The target is the putative Se/S carrier protein-like domain-containing protein from Photobacterium.

Target sequence: MEDSVTYIITFNSSHQALKAESKLKKAALLPKLISSPRAISSKCGFCIALEKCDWPNMTDTLKQLNVEYTHLYTRKLLNGVKHYDQQD

Starting nanobody, numbered sequentially along the chain: QVQLQESGGGSVQAGGSLRLSCVASGSISSFPITDWYRQAPGKQRELVAGISSSGITAYGDFVKGRFTISRDNAKNTVYLQMDSLKPEDTAVYYCAAIEPEDEDLFNSYWGHGTQVTVSS

Computed backbone of the complex, before any changes:
């Protein structure tokens, strides 16, 4: 089985990140505000992490929730190494 | 009414240090995020650093460990310690705080800015 997967959402501003956090909390997705990982280039120093859940397509979910963001990544731990894949 | 006032700017030689302060008329710890931005002549405003109400810090890519953001809730102040300053750091530095107005609405408050000039 695969290790757990974390979604990382990036933003253009702290304002956008906070607005996204509010919408994701309302949808019970348990967002966490984090500092942007070094591997990900972002104009906003804050990102949102979502732990993996049984969502078939996170990009579609974000669109349906009207969440504005820049990029969506997945983060996986493979042999103790973090691997980031852009999904959009 | 929230008002933000920056201070601590000035002129310094390359390699020097400055400490900027941002004092809020309301409680700075109640803002989900407080940021420092900078804008040099002819350039777009860019993020320098941010600090969340829970103490999570973030920095713009160009900072590379040279600056440290911190908060003193007793003094209602957010600080930006700037070390190893370079001429390219010359800019007006702005403090910005974001406050929820309603569940889905956010207001941004900006200070008037403080000039930082770094000479070679």
């Amino acid at each position: 089985m695969e290790d757990s997967v974390t979604y990382i959402i990036t933003f253009n501003s702290s304002h956008q990140a906070l607005k996204a956090e509010s919408k994701l909390k309302k949808a019970a997705l348990l967002p966490k505000l984090i500092s942007s990982p070094r591997a990900i280039s972002s104009k906003c120093g804050f990102c949102i992490a979502l732990e993996k859940c049984d969502w078939p397509n996170m990009t579609d979910t974000l669109k349906q929730l009207n969440v504005e963001y820049t990029h969506l990544y997945t983060r996986k731990l493979l042999n103790g190494v973090k691997h980031y894949d852009q999904q959009d | 009414q929230v008002q933000l006032q920056e201070s601590g700017g000035g002129s310094v030689q390359a390699g020097g240090s400055l400490r900027l302060s941002c004092v809020a008329s309301g409680s700075i710890s109640s803002f989900p995020i407080t940021d420092w931005y900078r804008q040099a002549p002819g350039k777009q405003r860019e993020l320098v650093a941010g600090i969340s109400s829970s103490g999570i810090t973030a920095y713009g890519d160009f900072v590379k460990g040279r600056f440290t953001i911190s908060r003193d809730n007793a003094k209602n102040t957010v600080y930006l310690q700037m070390d190893s300053l370079k001429p390219e750091d010359t800019a007006v530095y702005y403090c910005a705080a974001i406050e929820p107005e309603d569940e889905d609405l956010f207001n941004s408050y900006w200070g008037h800015g403080t000039q930082v000039t770094v000479s070679s």

All structures and outcomes here are computed predictions, and none has been confirmed by experiment.

## Step 1

Give me a call on D35N/I51Y/A58M: keep, cut, or indifferent?

Cut; predicted binding is far worse than for the starting design, which remains the incumbent. There, binder Asp35 hydrogen-bonds to target Ser14, Ile51 grazes target Phe46, and Ala58 rests against target Gly45 and Phe46. The variant has no reliable pose. Crowding near Phe46 or the loss of the aspartate's charge could be responsible.

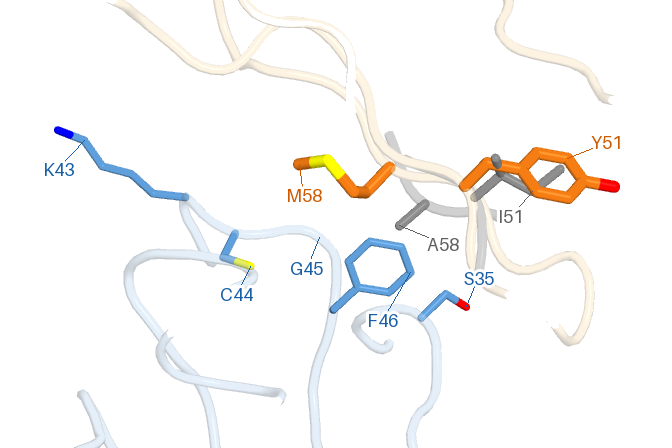
A58M and I51Y near target Cys44, Gly45 and Phe46, with old side chains gray, new ones orange and target residues blue. Here and below, any dashes link polar atoms that lie close in one sampled model; the description keeps to bonds found in a majority of the models.

## Step 2

What's the verdict on I56E/F106M?

Unfavourable, with weaker predicted binding. In the incumbent, Ile56 contacts target Ile34 and Phe46, while Phe106 lies against target His15, Leu18 and Lys19 and makes a backbone hydrogen bond to His15. The variant cannot be placed confidently. Putting a charge beside greasy residues and giving up a broad ring may both be costly.

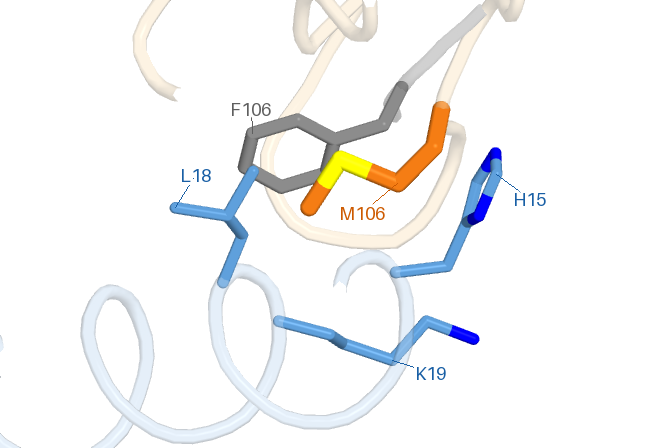
F106M beside target His15, Leu18 and Lys19.

## Step 3

Following P32F/S52Y/A58V, how does the binder compare with the incumbent?

It is predicted to bind far worse, with no dependable pose. The incumbent's Pro32 sits on target Leu18, Ser52 brushes target Leu33 and Phe46, and Ala58 meets target Gly45 and Phe46. All three replacements are larger, suggesting too much bulk for a close fit.

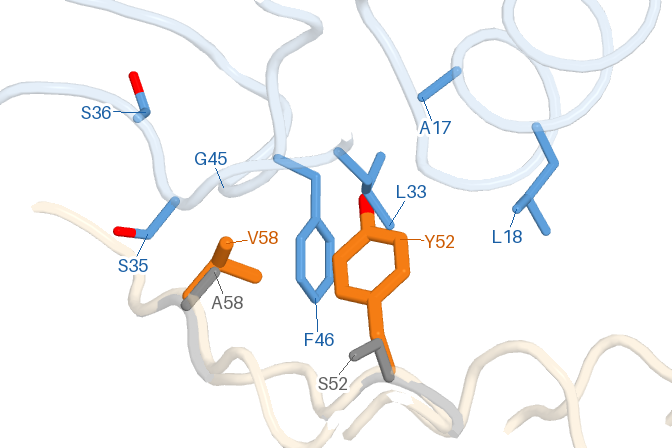
A58V and S52Y laid onto the incumbent's pose, near target Leu33, Gly45 and Phe46.

## Step 4

Would the D35Y/S52F variant outcompete the incumbent for the target?

No, it is expected to lose by a wide margin. Aromatic rings replace both the binder's hydrogen-bond partner for target Ser14 and its small serine beside target Leu33 and Phe46. No trustworthy pose emerges, perhaps because one or both rings cannot fit.

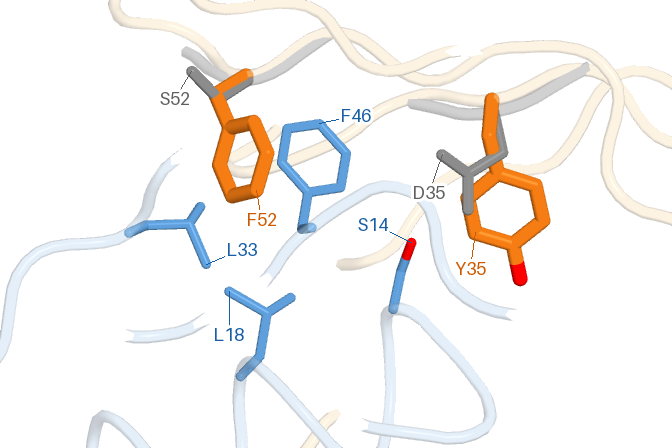
S52F and D35Y laid onto the incumbent's pose, near target Ser14, Leu33 and Phe46.

## Step 5

Keep, cut, or indifferent on I98A/D104E?

Cut; modelled binding worsens. Binder Ile98, in CDR3, fits against the target helix at Ser14, His15 and Leu18, whereas alanine only skims the last two. Binder Asp104 forms a salt bridge with target Lys26, but glutamate finds no lasting partner despite its identical charge. Either loss could explain the decline.

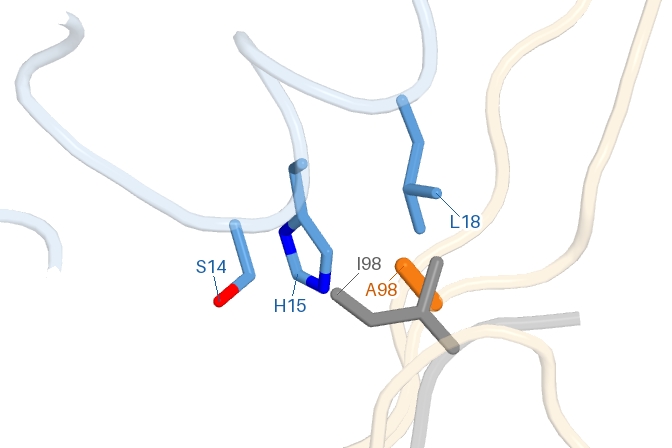
I98A beside target Ser14, His15 and Leu18.

## Step 6

What's the verdict on I98V/D102A?

Favourable: predicted binding improves, and this variant becomes the incumbent. Binder Val98 retains all three of isoleucine's partners, target Ser14, His15 and Leu18, so a shorter branched side chain appears sufficient. Binder position 102 makes no stable contact before or after, and Ile56 loses its contact with target Ile34. These contacts do not explain the gain.

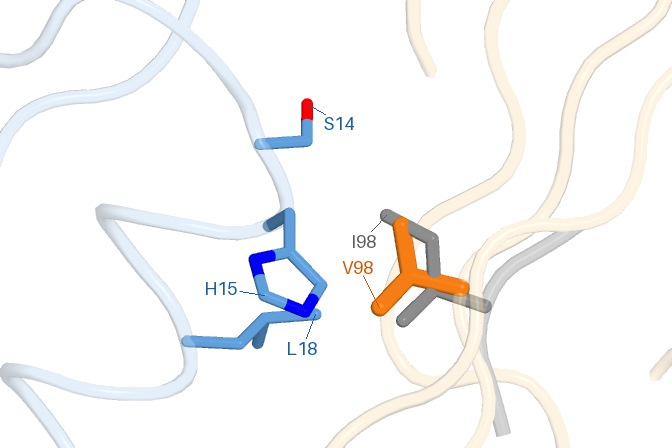
I98V beside target Ser14, His15 and Leu18.

## Step 7

How does the binder compare with the incumbent after I33V/A58L/D104Y?

It is expected to bind far worse, and its pose is uncertain. The incumbent's Ile33, in CDR1, nestles among target Ser14, Leu18, Leu33 and Phe46. Its Asp104 hydrogen-bonds to target Ser22 as well as pairing with Lys26. The variant trims the first, removes the second's charge and enlarges Ala58 against target Gly45 and Phe46, so it has several possible liabilities.

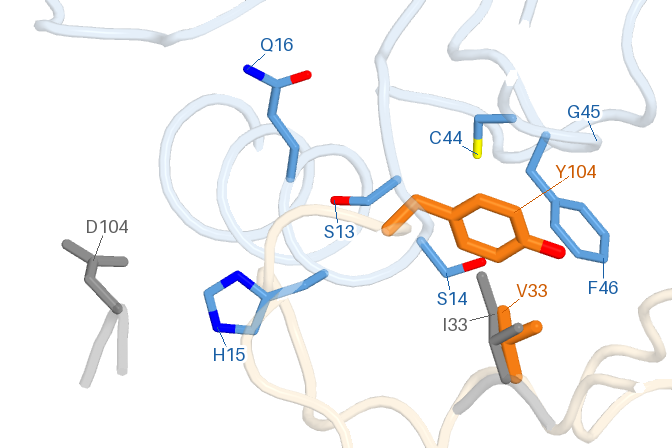
I33V and D104Y laid onto the incumbent's pose, with target Ser14, His15 and Phe46 among the residues drawn.

## Step 8

Would I33V/D104S/N107M outcompete the incumbent?

No, the prediction has it losing. Binder Val33 no longer reaches target Leu33, Ser104 keeps only a faint touch on target Lys26, and Met107 loses asparagine's light contact with target His15. Binder Phe106 also loses its backbone bond to His15. New contacts from binder Ile56 to target Ile34 and binder Thr57 to target Ser35 apparently cannot compensate.

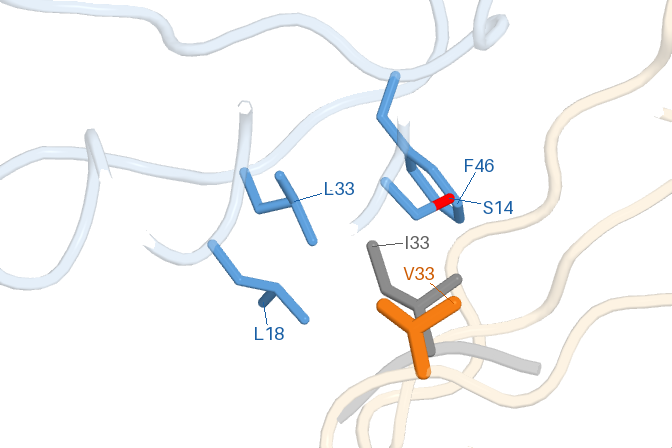
I33V among target Ser14, Leu18, Leu33 and Phe46.

## Step 9

Give me a call on I33F/T57V: keep, cut, or indifferent?

Cut; predicted binding falls sharply. Binder Phe33 touches the same four target residues as isoleucine, and Val57 turns a glancing contact with target Ser35 into a backbone hydrogen bond. However, the pose shifts. The binder gains contacts with target Leu33, Ile34 and Cys44, but loses three along the target helix: Val98 with Leu18, Glu103 with Lys26, and Asp104 with Ser22. The larger ring may be levering CDR3 away.

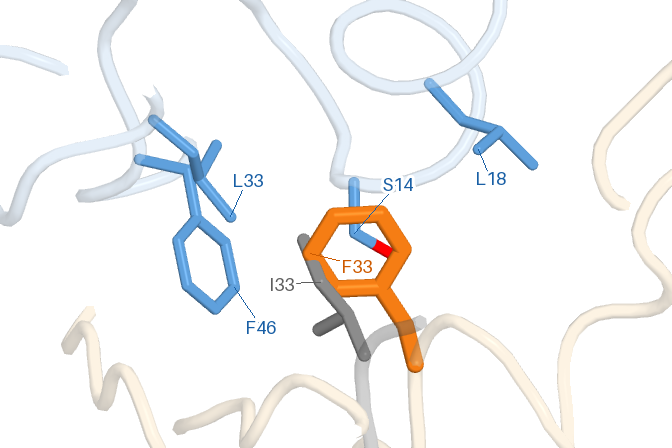
I33F among target Ser14, Leu18, Leu33 and Phe46.

## Step 10

What's the verdict on P32M/I33Q?

Unfavourable, with much weaker predicted binding and no convincing pose. In the incumbent, both residues lean on target Leu18, and Ile33 also reaches target Ser14, Leu33 and Phe46. A polar amide probably suits this largely hydrophobic patch poorly, and replacing proline may loosen CDR1.

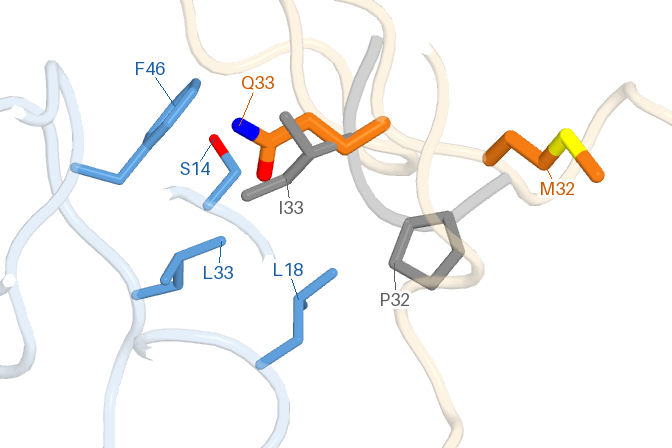
I33Q and P32M laid onto the incumbent's pose, near target Ser14, Leu18, Leu33 and Phe46.

## Step 11

Following G50V/S52L, how does the binder compare with the incumbent?

It binds far worse in the model, which settles on no clear pose. The incumbent's Gly50 grazes target Phe46, and Ser52 now rests on the same ring. Two branched side chains may overfill this part of CDR2, especially where glycine had none.

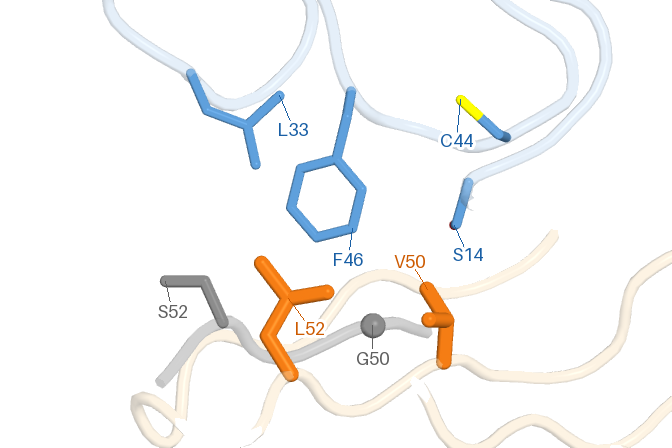
S52L and G50V near target Leu33, Cys44 and Phe46.

## Step 12

Would the S52T/I56R/V98I variant outcompete the incumbent?

No, it would be expected to lose. Binder Thr52 and Ile98 keep their predecessors' partners. Arg56 trades isoleucine's contacts with target Ser35 and Phe46 for one with target Ile34 and a hydrogen bond to the backbone of target Leu33. Binder Thr57 gains a backbone bond to Ser35. The extra hydrogen bonds bring no net benefit, and the contacts leave the cause unclear.

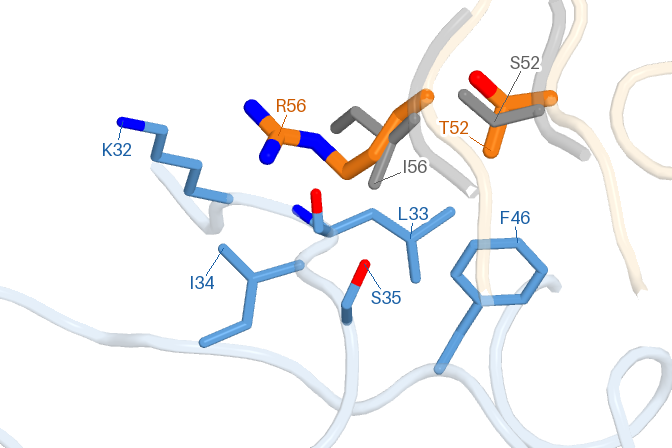
I56R and S52T near target Leu33, Ile34, Ser35 and Phe46.

## Step 13

Keep, cut, or indifferent on S52M/P100R?

Keep; predicted binding improves, making this the incumbent. Binder Met52 covers target Leu33 as well as Phe46. Its flexible, unbranched chain may fit where rings and branched residues do not, although none was tested alone. Binder Arg100 brushes target Leu18 and Glu21, where proline had no lasting contact.

Elsewhere, binder Thr57 and Glu103 gain backbone hydrogen bonds to target Ser35 and Ser22, respectively, and Asp104 settles against target Lys26. In exchange, binder Ile33 releases target Leu33, Ile56 releases target Phe46, and Glu103 loses its salt bridge.

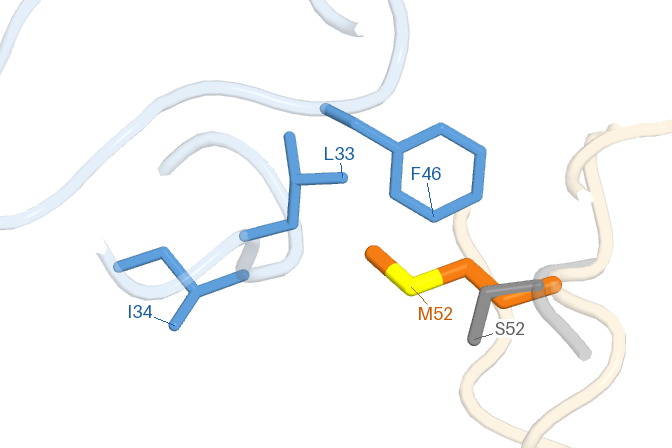
S52M beside target Leu33, Ile34 and Phe46.

## Step 14

What's the verdict on P32G/D35G/F106Y?

Unfavourable: predicted binding is far weaker, with no credible pose. The glycines remove the binder side chains that meet target Leu18 and Ser14, and may make CDR1 floppier. Tyrosine adds a hydroxyl to a ring that lies against target Leu18, Lys19 and Ser22 in the incumbent. Its effect cannot be separated from theirs.

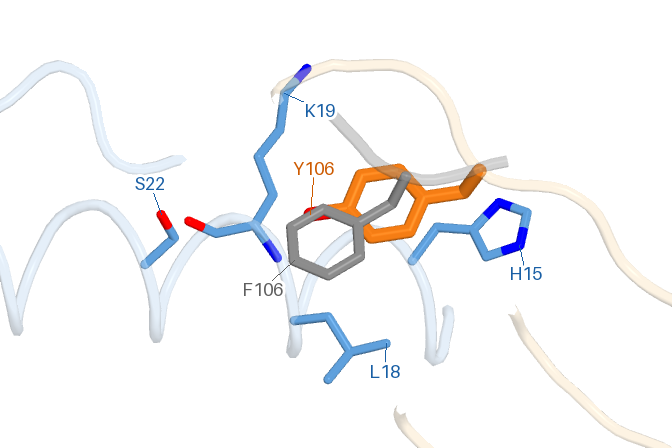
F106Y beside target His15, Leu18, Lys19 and Ser22.

## Step 15

How does the binder compare with the incumbent after G50N/S108N?

It is predicted to bind worse. Binder Asn50 presses on target Phe46, which glycine only grazed, and hydrogen-bonds to the backbone of target Cys44. Binder Asn108 makes fuller contact with target His15 than serine did. These gains do not explain the decline; strain or the cost of burying polar groups might.

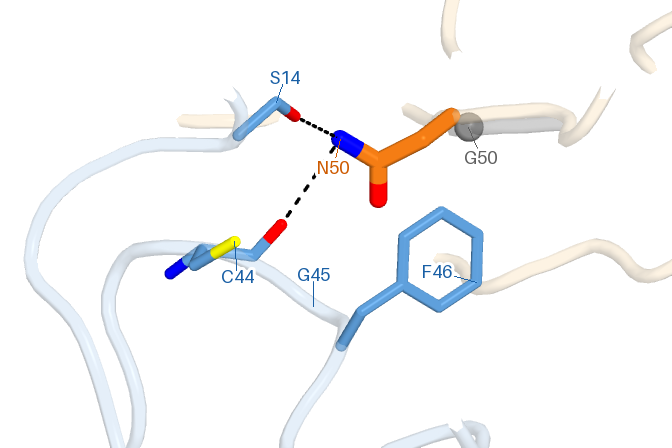
G50N near target Cys44, Gly45 and Phe46.

## Step 16

Would F31I/E99Q/S108A outcompete the incumbent?

Yes, it is predicted to win, and all three substitutions are carried forward. Binder Ala108 sits against target His15, which serine only brushed. Since asparagine also made this contact in a losing variant, any benefit may depend on the side chain being small and nonpolar. Binder positions 31 and 99 make no stable contact before or after, but could contribute through loop shape or charge.

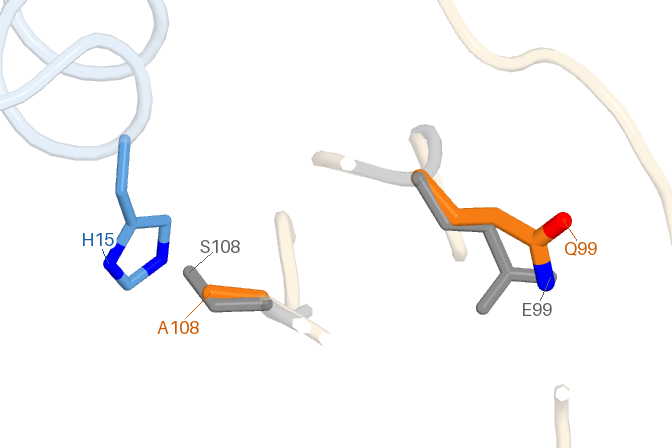
S108A and E99Q, with target His15.

## What the predictions favor

The best design carries F31I/S52M/I98V/E99Q/P100R/D102A/S108A. It has a confidently modelled interface and is predicted to bind far better than the starting design.

Final sequence: QVQLQESGGGSVQAGGSLRLSCVASGSISSIPITDWYRQAPGKQRELVAGIMSSGITAYGDFVKGRFTISRDNAKNTVYLQMDSLKPEDTAVYYCAAVQREAEDLFNAYWGHGTQVTVSS

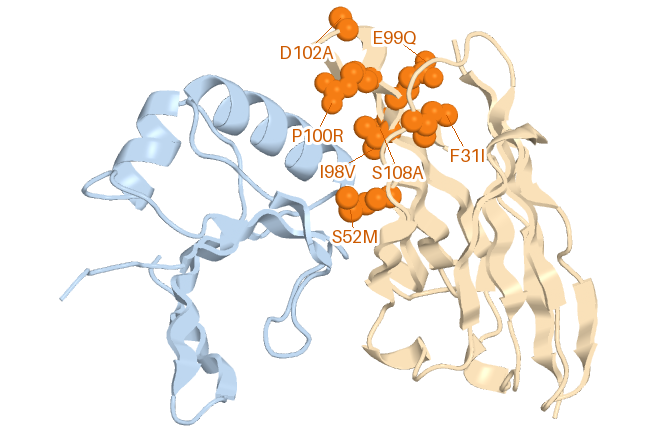
The whole final complex, with the target pale blue, the binder pale orange and side chains that differ from the start as orange spheres.

Because every step combines substitutions, preferences at single positions are inferences. Along the target helix, the predictions favor nonpolar binder side chains: Pro32 on Leu18, Val98 on Ser14, His15 and Leu18, Ala108 on His15, and Phe106 across Leu18, Lys19 and Ser22, with its backbone bonded to His15. Two binder aspartates supply polar anchors, Asp35 to target Ser14 and Asp104 to target Ser22 and Lys26.

Around target Phe46, they favor a medium-sized hydrophobic residue at binder position 33, where isoleucine also reaches the helix, a flexible methionine at 52, and the small Gly50 and Ala58. Binder Thr57 adds a backbone bond to target Ser35.

They disfavor enlarging binder positions 50 or 58, placing rings at 33 or 52, putting charge at 56, trimming 98 to alanine, and replacing Pro32, Ile33, Phe106 or either anchoring aspartate. Added contacts appear useful only when the binder keeps its fit against both the helix and the Phe46 patch.